# Redesigning a nanobody against a stress-response barrel protein

The target was a stress-response A/B barrel domain-containing protein from Allocatelliglobosispora scoriae: MTFADVSDAAKAKDLLEGLVGAVPQIRTLDVRLDELKTPVSAHLCLTTTHDDAAGLVGYQEHPAHLEVAVWLKPRLAARTVVDYTS

The starting binder was a 119-residue nanobody: QVQLVESGGGLVQAGGSLRLSCAASGYTEHILNYGWYRQAPGKERELVAGIFAGGPYPYYADSVKGRFTISRDNAKNTVYLQMNSLKPEDTAVYYCAALARRGGLDRYWGQGTQVTVSS

Folding the sequences together gives this model.
């Protein structure tokens, strides 16, 4: 995730970490802020794990996640997603 | 640590209202999220409402949206749940929860308060 205002990344971390325990479909959640700040660096990386595809959908549709998404959307300059099964 | 104490539960007729309170004490500075959950007999604990500490960002389960309102008073470290238009299916033990960052992420629970809605 890349923010229009980089100072929003810290608040995004707080909001995203607030999903832990509130969203039962999250198996693990990790939020990291970028440290190197190169021209190709994003600002924040969110990693979540779920039990299956239904768990991922339940997470995405959960009221707490939707509220965080409402806050994030207007503040993001860029977002890239990779989803995979492991 | 963080301690949570719920109050305001009781018996009420269908269509009535109750206001639950959750007083937080201890190390409350790094709380990220407050939530109200409920558990009816023979059912799993479910989300009712939550609020992010970083602002007035409330969220609700679909079953209570429009009827329940979560709010907080930062000066008192207290979270409220205003429950209107109560239905018998709202009968449950209601729990307050808080998620705090203190090195790791720790979740704290109150002991619960009984809400009973008679038809």
């Amino acid at each position: 995730m890349t923010f229009a205002d980089v100072s929003d990344a810290a608040k995004a971390k707080d909001l995203l970490e607030g999903l832990v325990g509130a969203v039962p479909q999250i198996r693990t959640l990790d939020v990291r802020l970028d440290e190197l700040k190169t021209p190709v660096s994003a600002h924040l990386c969110l990693t979540t794990t779920h039990d299956d595809a239904a768990g991922l959908v339940g997470y995405q549709e959960h009221p707490a996640h939707l509220e965080v998404a409402v806050w994030l959307k207007p503040r993001l300059a860029a977002r890239t997603v990779v989803d995979y099964t492991s | 640590q963080v301690q949570l104490v719920e109050s305001g539960g009781g018996l009420v007729q269908a269509g009535g209202s109750l206001r639950l309170s959750c007083a937080a004490s201890g190390y409350t500075e790094h709380i990220l999220n407050y939530g109200w959950y409920r558990q009816a007999p023979g059912k799993e604990r479910e989300l009712v409402a939550g609020i992010f500490a970083g602002g007035p960002y409330p969220y609700y389960a679909d079953s209570v949206k429009g009827r329940f309102t979560i709010s907080r008073d930062n000066a008192k470290n207290t979270v409220y749940l205003q429950m209107n238009s109560l239905k018998p299916e709202d009968t449950a033990v209601y729990y307050c929860a808080a998620l705090a960052r203190r090195g790791g992420l720790d979740r704290y629970w109150g002991q619960g308060t009984q809400v009973t809605v008679s038809s």

The site consisted mainly of two helical stretches of the target, Lys11 to Leu19 and Pro63 to Trp71, and a loop from Val20 to Ala22. It mixed nonpolar residues, such as Leu15 and Val68, with acidic Asp14, Glu17 and Glu67. All three of the nanobody's binding loops (CDRs) touched it. Numbering is sequential along each chain and follows no antibody scheme.

All structures and outcomes here are computed predictions, unverified by experiment. Each design was compared with its parent, the best design up to that point.

Design 1. Phenylalanine in place of Tyr57, in CDR2, was predicted to be a roughly neutral change. The tyrosine had hydrogen-bonded to target Lys11 and Trp71. Phenylalanine, lacking the hydroxyl, lost those bonds but still lay against both residues and Glu67, and also reached Leu15. Ring packing seemed sufficient here, though the parent was kept.

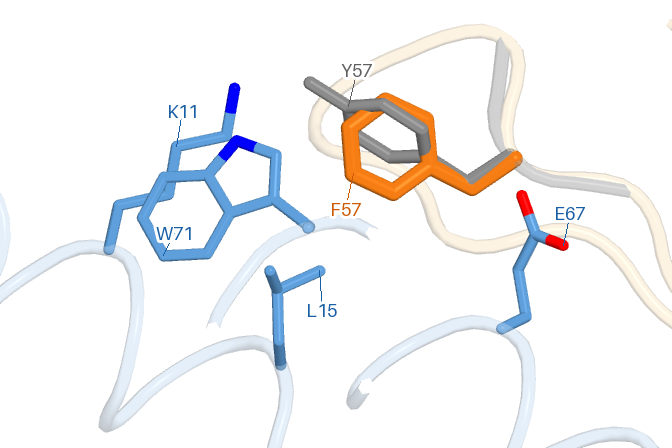
Phenylalanine in place of Tyr57, with the old side chain gray, the new one orange, and target Lys11, Leu15, Glu67 and Trp71 blue. Dashes in these pictures mark polar contacts in a single prediction; the description keeps to bonds found in a majority of the models.

Design 2. Histidine in place of Tyr59, in CDR2, was expected to be detrimental to binding. The tyrosine had rested on target Pro63 and Ala64, and the variant could not be placed reliably. A smaller, more polar ring may have covered that nonpolar patch less well.

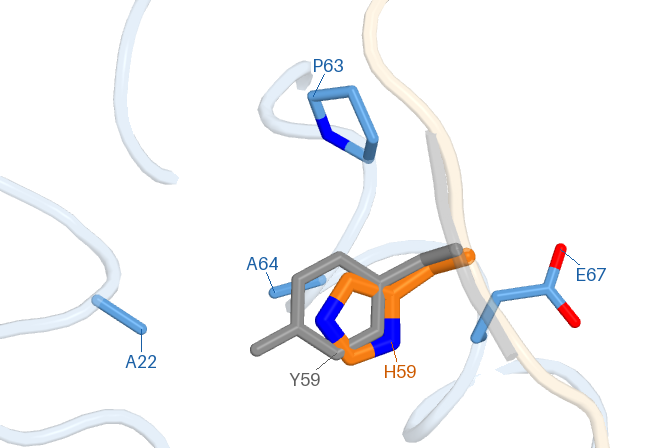
Histidine in place of Tyr59, near target Pro63, Ala64 and Glu67.

Design 3. Aspartate in place of Pro58, in CDR2, brought a loss in predicted binding. The proline had only grazed target Glu67, and the new pose was uncertain, so contacts explained little. Repulsion from Glu67 or the loss of proline's rigidity could have contributed.

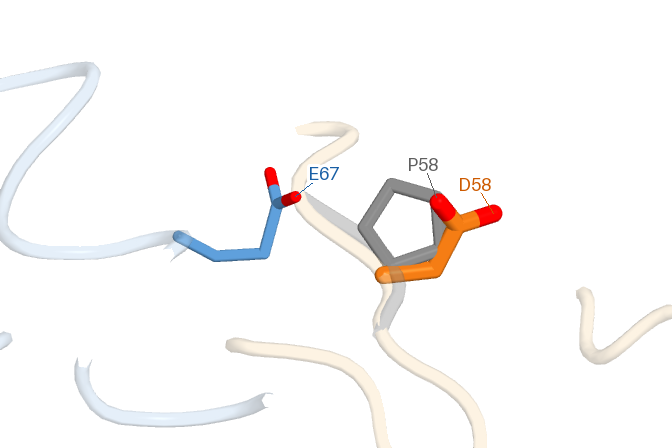
Aspartate in place of Pro58, beside target Glu67.

Design 4. Arginine in place of Pro58, with leucine in place of Arg107 in CDR3, was predicted to weaken binding. Arg107 had hydrogen-bonded to the backbone of target Gly21, which a leucine side chain cannot do. No dependable structure emerged, and neither replacement could be blamed alone.

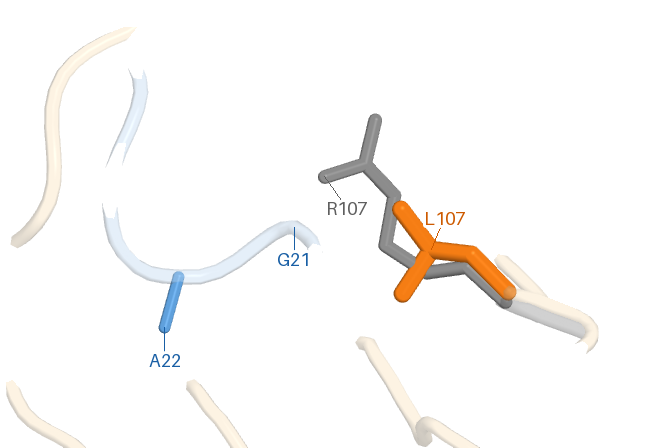
Leucine in place of Arg107, near target Gly21 and Ala22.

Design 5. For asparagine in place of Tyr59 and tryptophan in place of Leu105, in CDR3, computed affinity fell below the parent's. The binding geometry was unresolved. Asparagine removed the ring that had covered target Pro63 and Ala64, while tryptophan may have been too bulky for leucine's spot against target Glu17 and Val20.

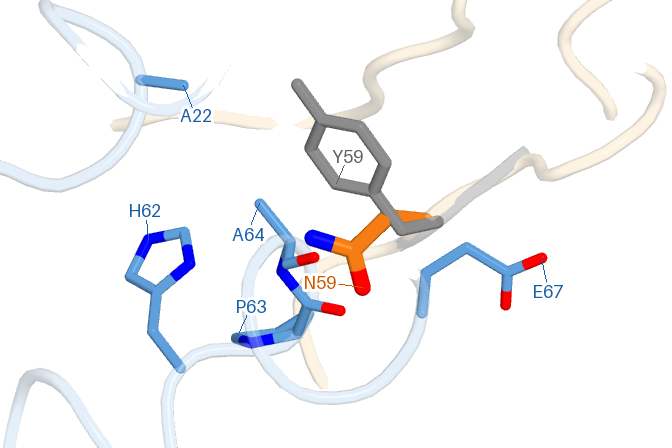
Asparagine in place of Tyr59, overlaid on the parent's pose near target Pro63 and Ala64.

Design 6. With tryptophan in place of Tyr57, the modelled binder appeared to underperform the parent. Its contacts could not be assigned with confidence. Since phenylalanine had been tolerated, fitting a larger ring among target Lys11, Glu67 and Trp71 seemed a likelier problem than losing the hydroxyl.

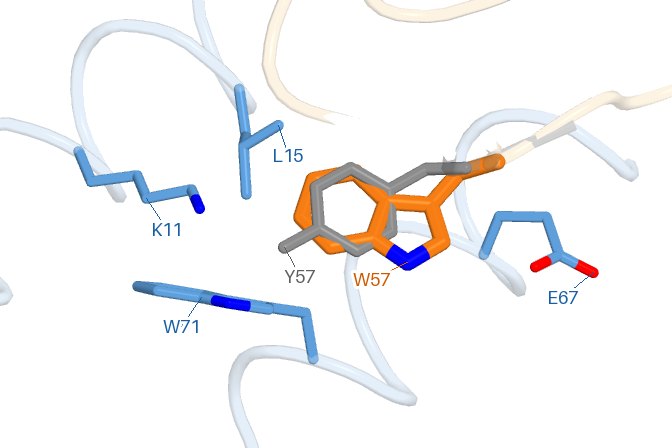
Tryptophan in place of Tyr57, among target Lys11, Leu15, Glu67 and Trp71.

Design 7. Histidine in place of Tyr57, plus lysine in place of Asp106 in CDR3, was probably neutral, according to the prediction. Histidine lost the tyrosine's hydrogen bonds and merely brushed target Glu67, and position 106 had no stable contact before or after. Binder Tyr37 gained a hydrogen bond to the target's Gly21 backbone and binder Pro56 met Leu15 and Glu67, while binder Leu32 and Phe52 lost some packing. These shifts may have cancelled out, and the parent stayed.

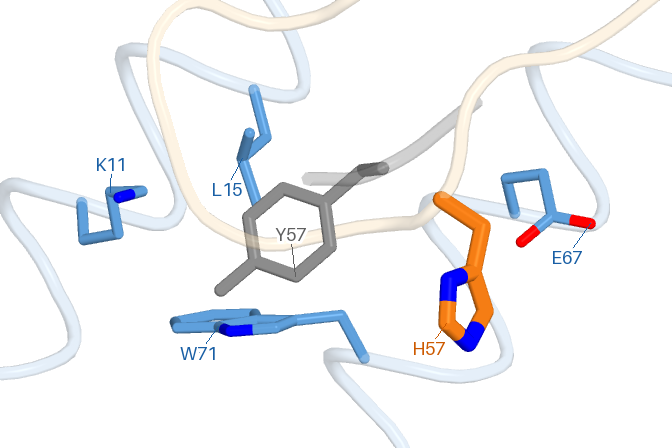
Histidine in place of Tyr57, with target Lys11, Leu15, Glu67 and Trp71.

Design 8. Histidine in place of Tyr59, with threonine in place of Arg101 in CDR3, was expected to harm binding. No trustworthy pose was found. Threonine could not keep arginine's salt bridges to target Asp14 and Glu17, but the histidine had already been unfavorable alone, so threonine's share was unclear.

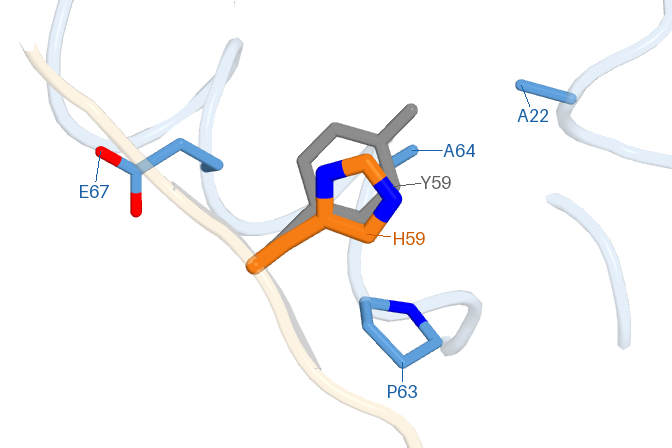
Histidine in place of Tyr59, overlaid on the parent's pose near target Pro63 and Ala64.

Design 9. Glycine in place of Leu32 in CDR1 and phenylalanine in place of Leu99 in CDR3 meant a loss for modelled complex formation. Leu32 had lain along target Asp14, Glu17 and Gly18, and Leu99 against Gly18 and Val20. Glycine may have left a gap, or phenylalanine may have crowded the surface, but the pose was too uncertain to tell.

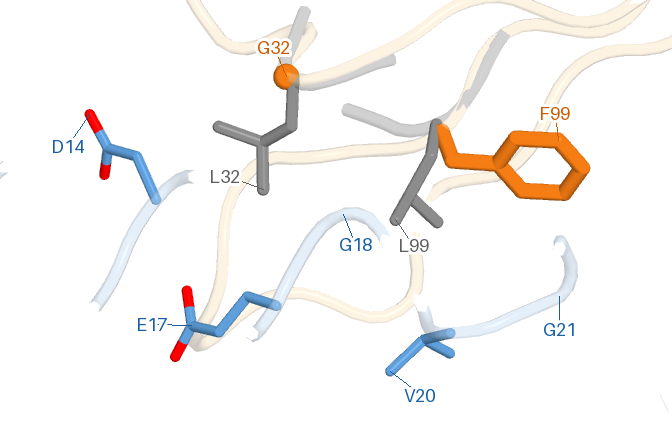
Glycine in place of Leu32 and phenylalanine in place of Leu99, overlaid on the parent's pose near target Asp14, Glu17, Gly18 and Val20.

Design 10. Tyrosine in place of Gly54, in CDR2, was predicted to strengthen binding. Glycine had offered a backbone hydrogen bond to target Lys11, whereas tyrosine packed against Lys11 and Asp14 and hydrogen-bonded to Asp14. Binder Pro56 also settled onto target Leu15, Glu67 and Val68. The added contact apparently outweighed some packing lost by binder Asn33 and Phe52, and this design became the parent.

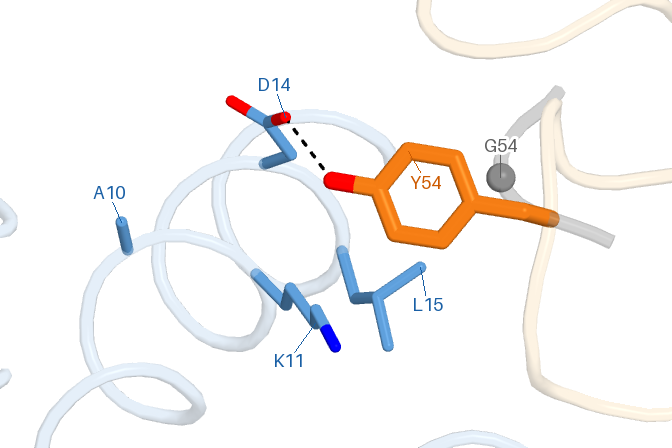
Tyrosine in place of Gly54, near target Lys11, Asp14 and Leu15.

Design 11. For glycine in place of Pro56, in CDR2, and serine in place of Leu99, predicted affinity improved greatly. Glycine gave up proline's contacts with target Leu15, Glu67, Val68 and Trp71. Serine traded packing against target Gly18 and Val20 for a hydrogen bond to the Val20 backbone. Binder Asn33 regained target Gly18, and in the nanobody framework Tyr37 bonded to the target's Ala22 backbone and Leu47 reached Pro63, although binder Tyr54 let go of Asp14. The smaller residues may have let the nanobody seat better, but neither was tested alone. Both were carried forward.

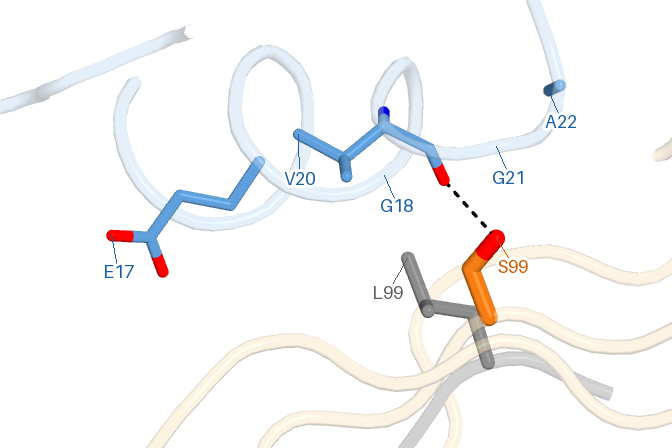
Serine in place of Leu99, near target Gly18, Val20, Gly21 and Ala22.

Design 12. With phenylalanine in place of Tyr57 and lysine in place of Arg107, the modelled binder appeared to fall far short of the parent. Phenylalanine kept the ring's packing but lost the hydrogen bond to target Trp71. Lysine still bonded to target Gly21 but no longer touched Ala22. Binder Tyr37 and Ser99 also lost their bonds to that loop's backbone. Phenylalanine's earlier neutrality cast suspicion on lysine, though that result came from a different parent.

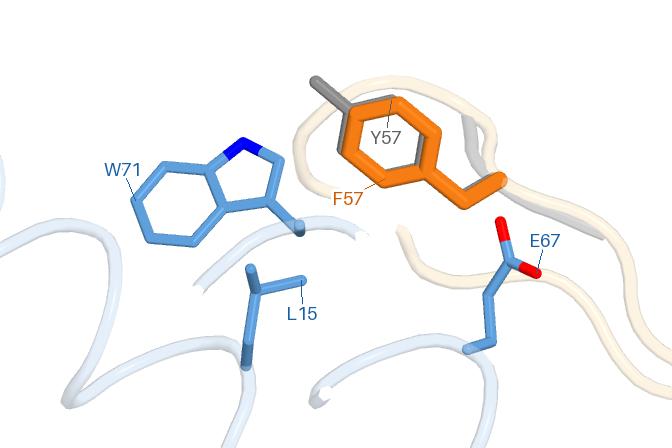
Phenylalanine in place of Tyr57, beside target Leu15, Glu67 and Trp71.

Design 13. Isoleucine in place of Leu105 gave a predicted better binder. Both side chains sat against target Glu17 and Val20, and binder Tyr37 lost its bond to Ala22, so the contacts did not explain the gain. Isoleucine branches closer to the backbone and may have fitted or steadied the loop better. This became the parent.

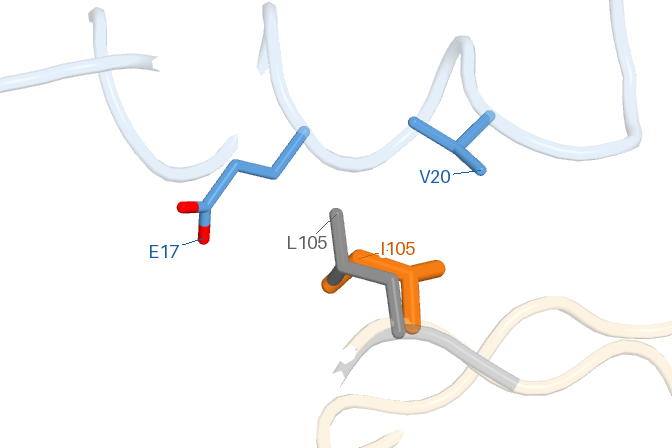
Isoleucine in place of Leu105, beside target Glu17 and Val20.

Design 14. Serine in place of Arg107 was expected to be detrimental relative to the parent. Arginine had lain against target Gly21 and bonded to its backbone, whereas serine only skimmed Val20 and Gly21. It was probably too short to bridge the distance.

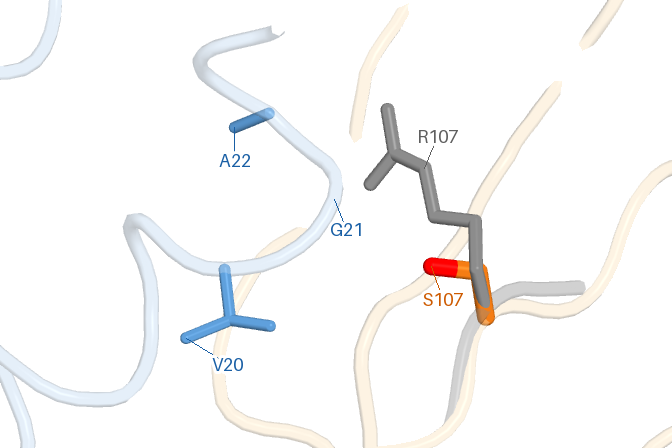
Serine in place of Arg107, near target Val20, Gly21 and Ala22.

Design 15. Aspartate in place of Arg101 brought a large loss in computed binding. Arginine had formed salt bridges with target Asp14 and Glu17. The variant had no reliable pose, but reversing the charge plausibly turned attraction into repulsion.

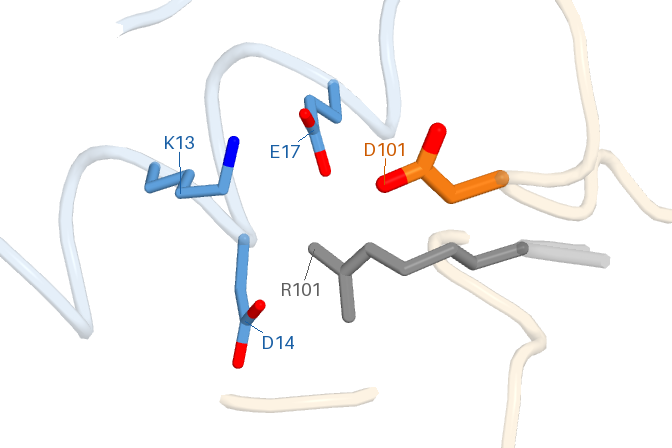
Aspartate in place of Arg101, overlaid on the parent's pose near target Lys13, Asp14 and Glu17.

Design 16. Tryptophan in place of Tyr54, with histidine in place of Ile105, was predicted to weaken binding sharply. Tryptophan kept tyrosine's contacts with target Lys11, Leu15 and Trp71 and added Asp14, which binder Leu32 ceased to touch. Histidine lost the packing against target Glu17 and Val20, making only glancing contact with Val20 and Arg27. That loss seemed the likelier cause, though the replacements were not separated.

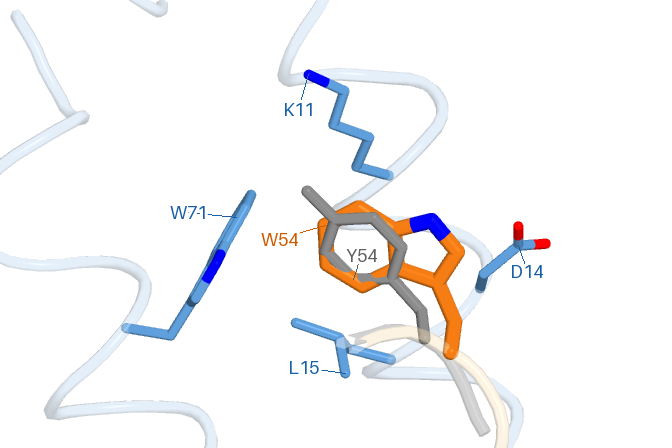
Tryptophan in place of Tyr54, among target Lys11, Asp14, Leu15 and Trp71.

The best overall was design 13, which carried Tyr54, Gly56, Ser99 and Ile105. Its interface was modelled with confidence, and it was predicted to bind far better than the starting nanobody.

Its sequence was: QVQLVESGGGLVQAGGSLRLSCAASGYTEHILNYGWYRQAPGKERELVAGIFAYGGYPYYADSVKGRFTISRDNAKNTVYLQMNSLKPEDTAVYYCAASARRGGIDRYWGQGTQVTVSS

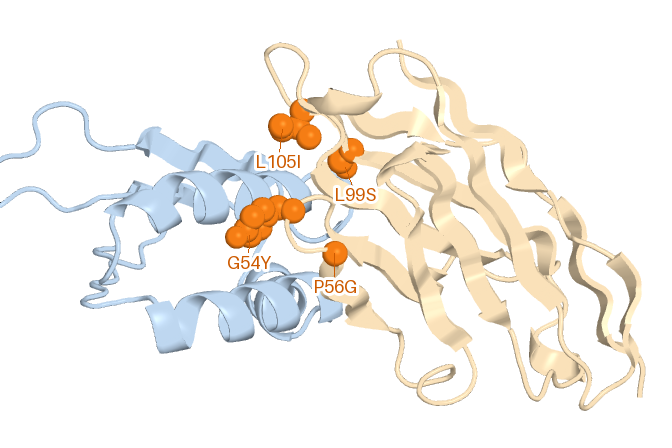
The final complex, with the target pale blue, the binder pale orange, and side chains that differ from the start as orange spheres.

Against this target's helices, the predictions favored aromatic rings in CDR2. Binder Phe52, never varied, spanned both helices, Tyr54 and Tyr57 met target Leu15 and Trp71, and Tyr59 covered Pro63 and Ala64. In CDR3 they favored positively charged Arg101 facing target Asp14 and Glu17, nonpolar Ile105 against Glu17 and Val20, and the long reach of Arg107 to the Gly21 backbone. Small residues at binder positions 56 and 99 were favored as a pair, with serine bonding to the target's loop. The predictions argued against an acid at binder position 58 or 101, tryptophan at 57, histidine at 59 and serine at 107, and, less certainly, against tryptophan or histidine at 105.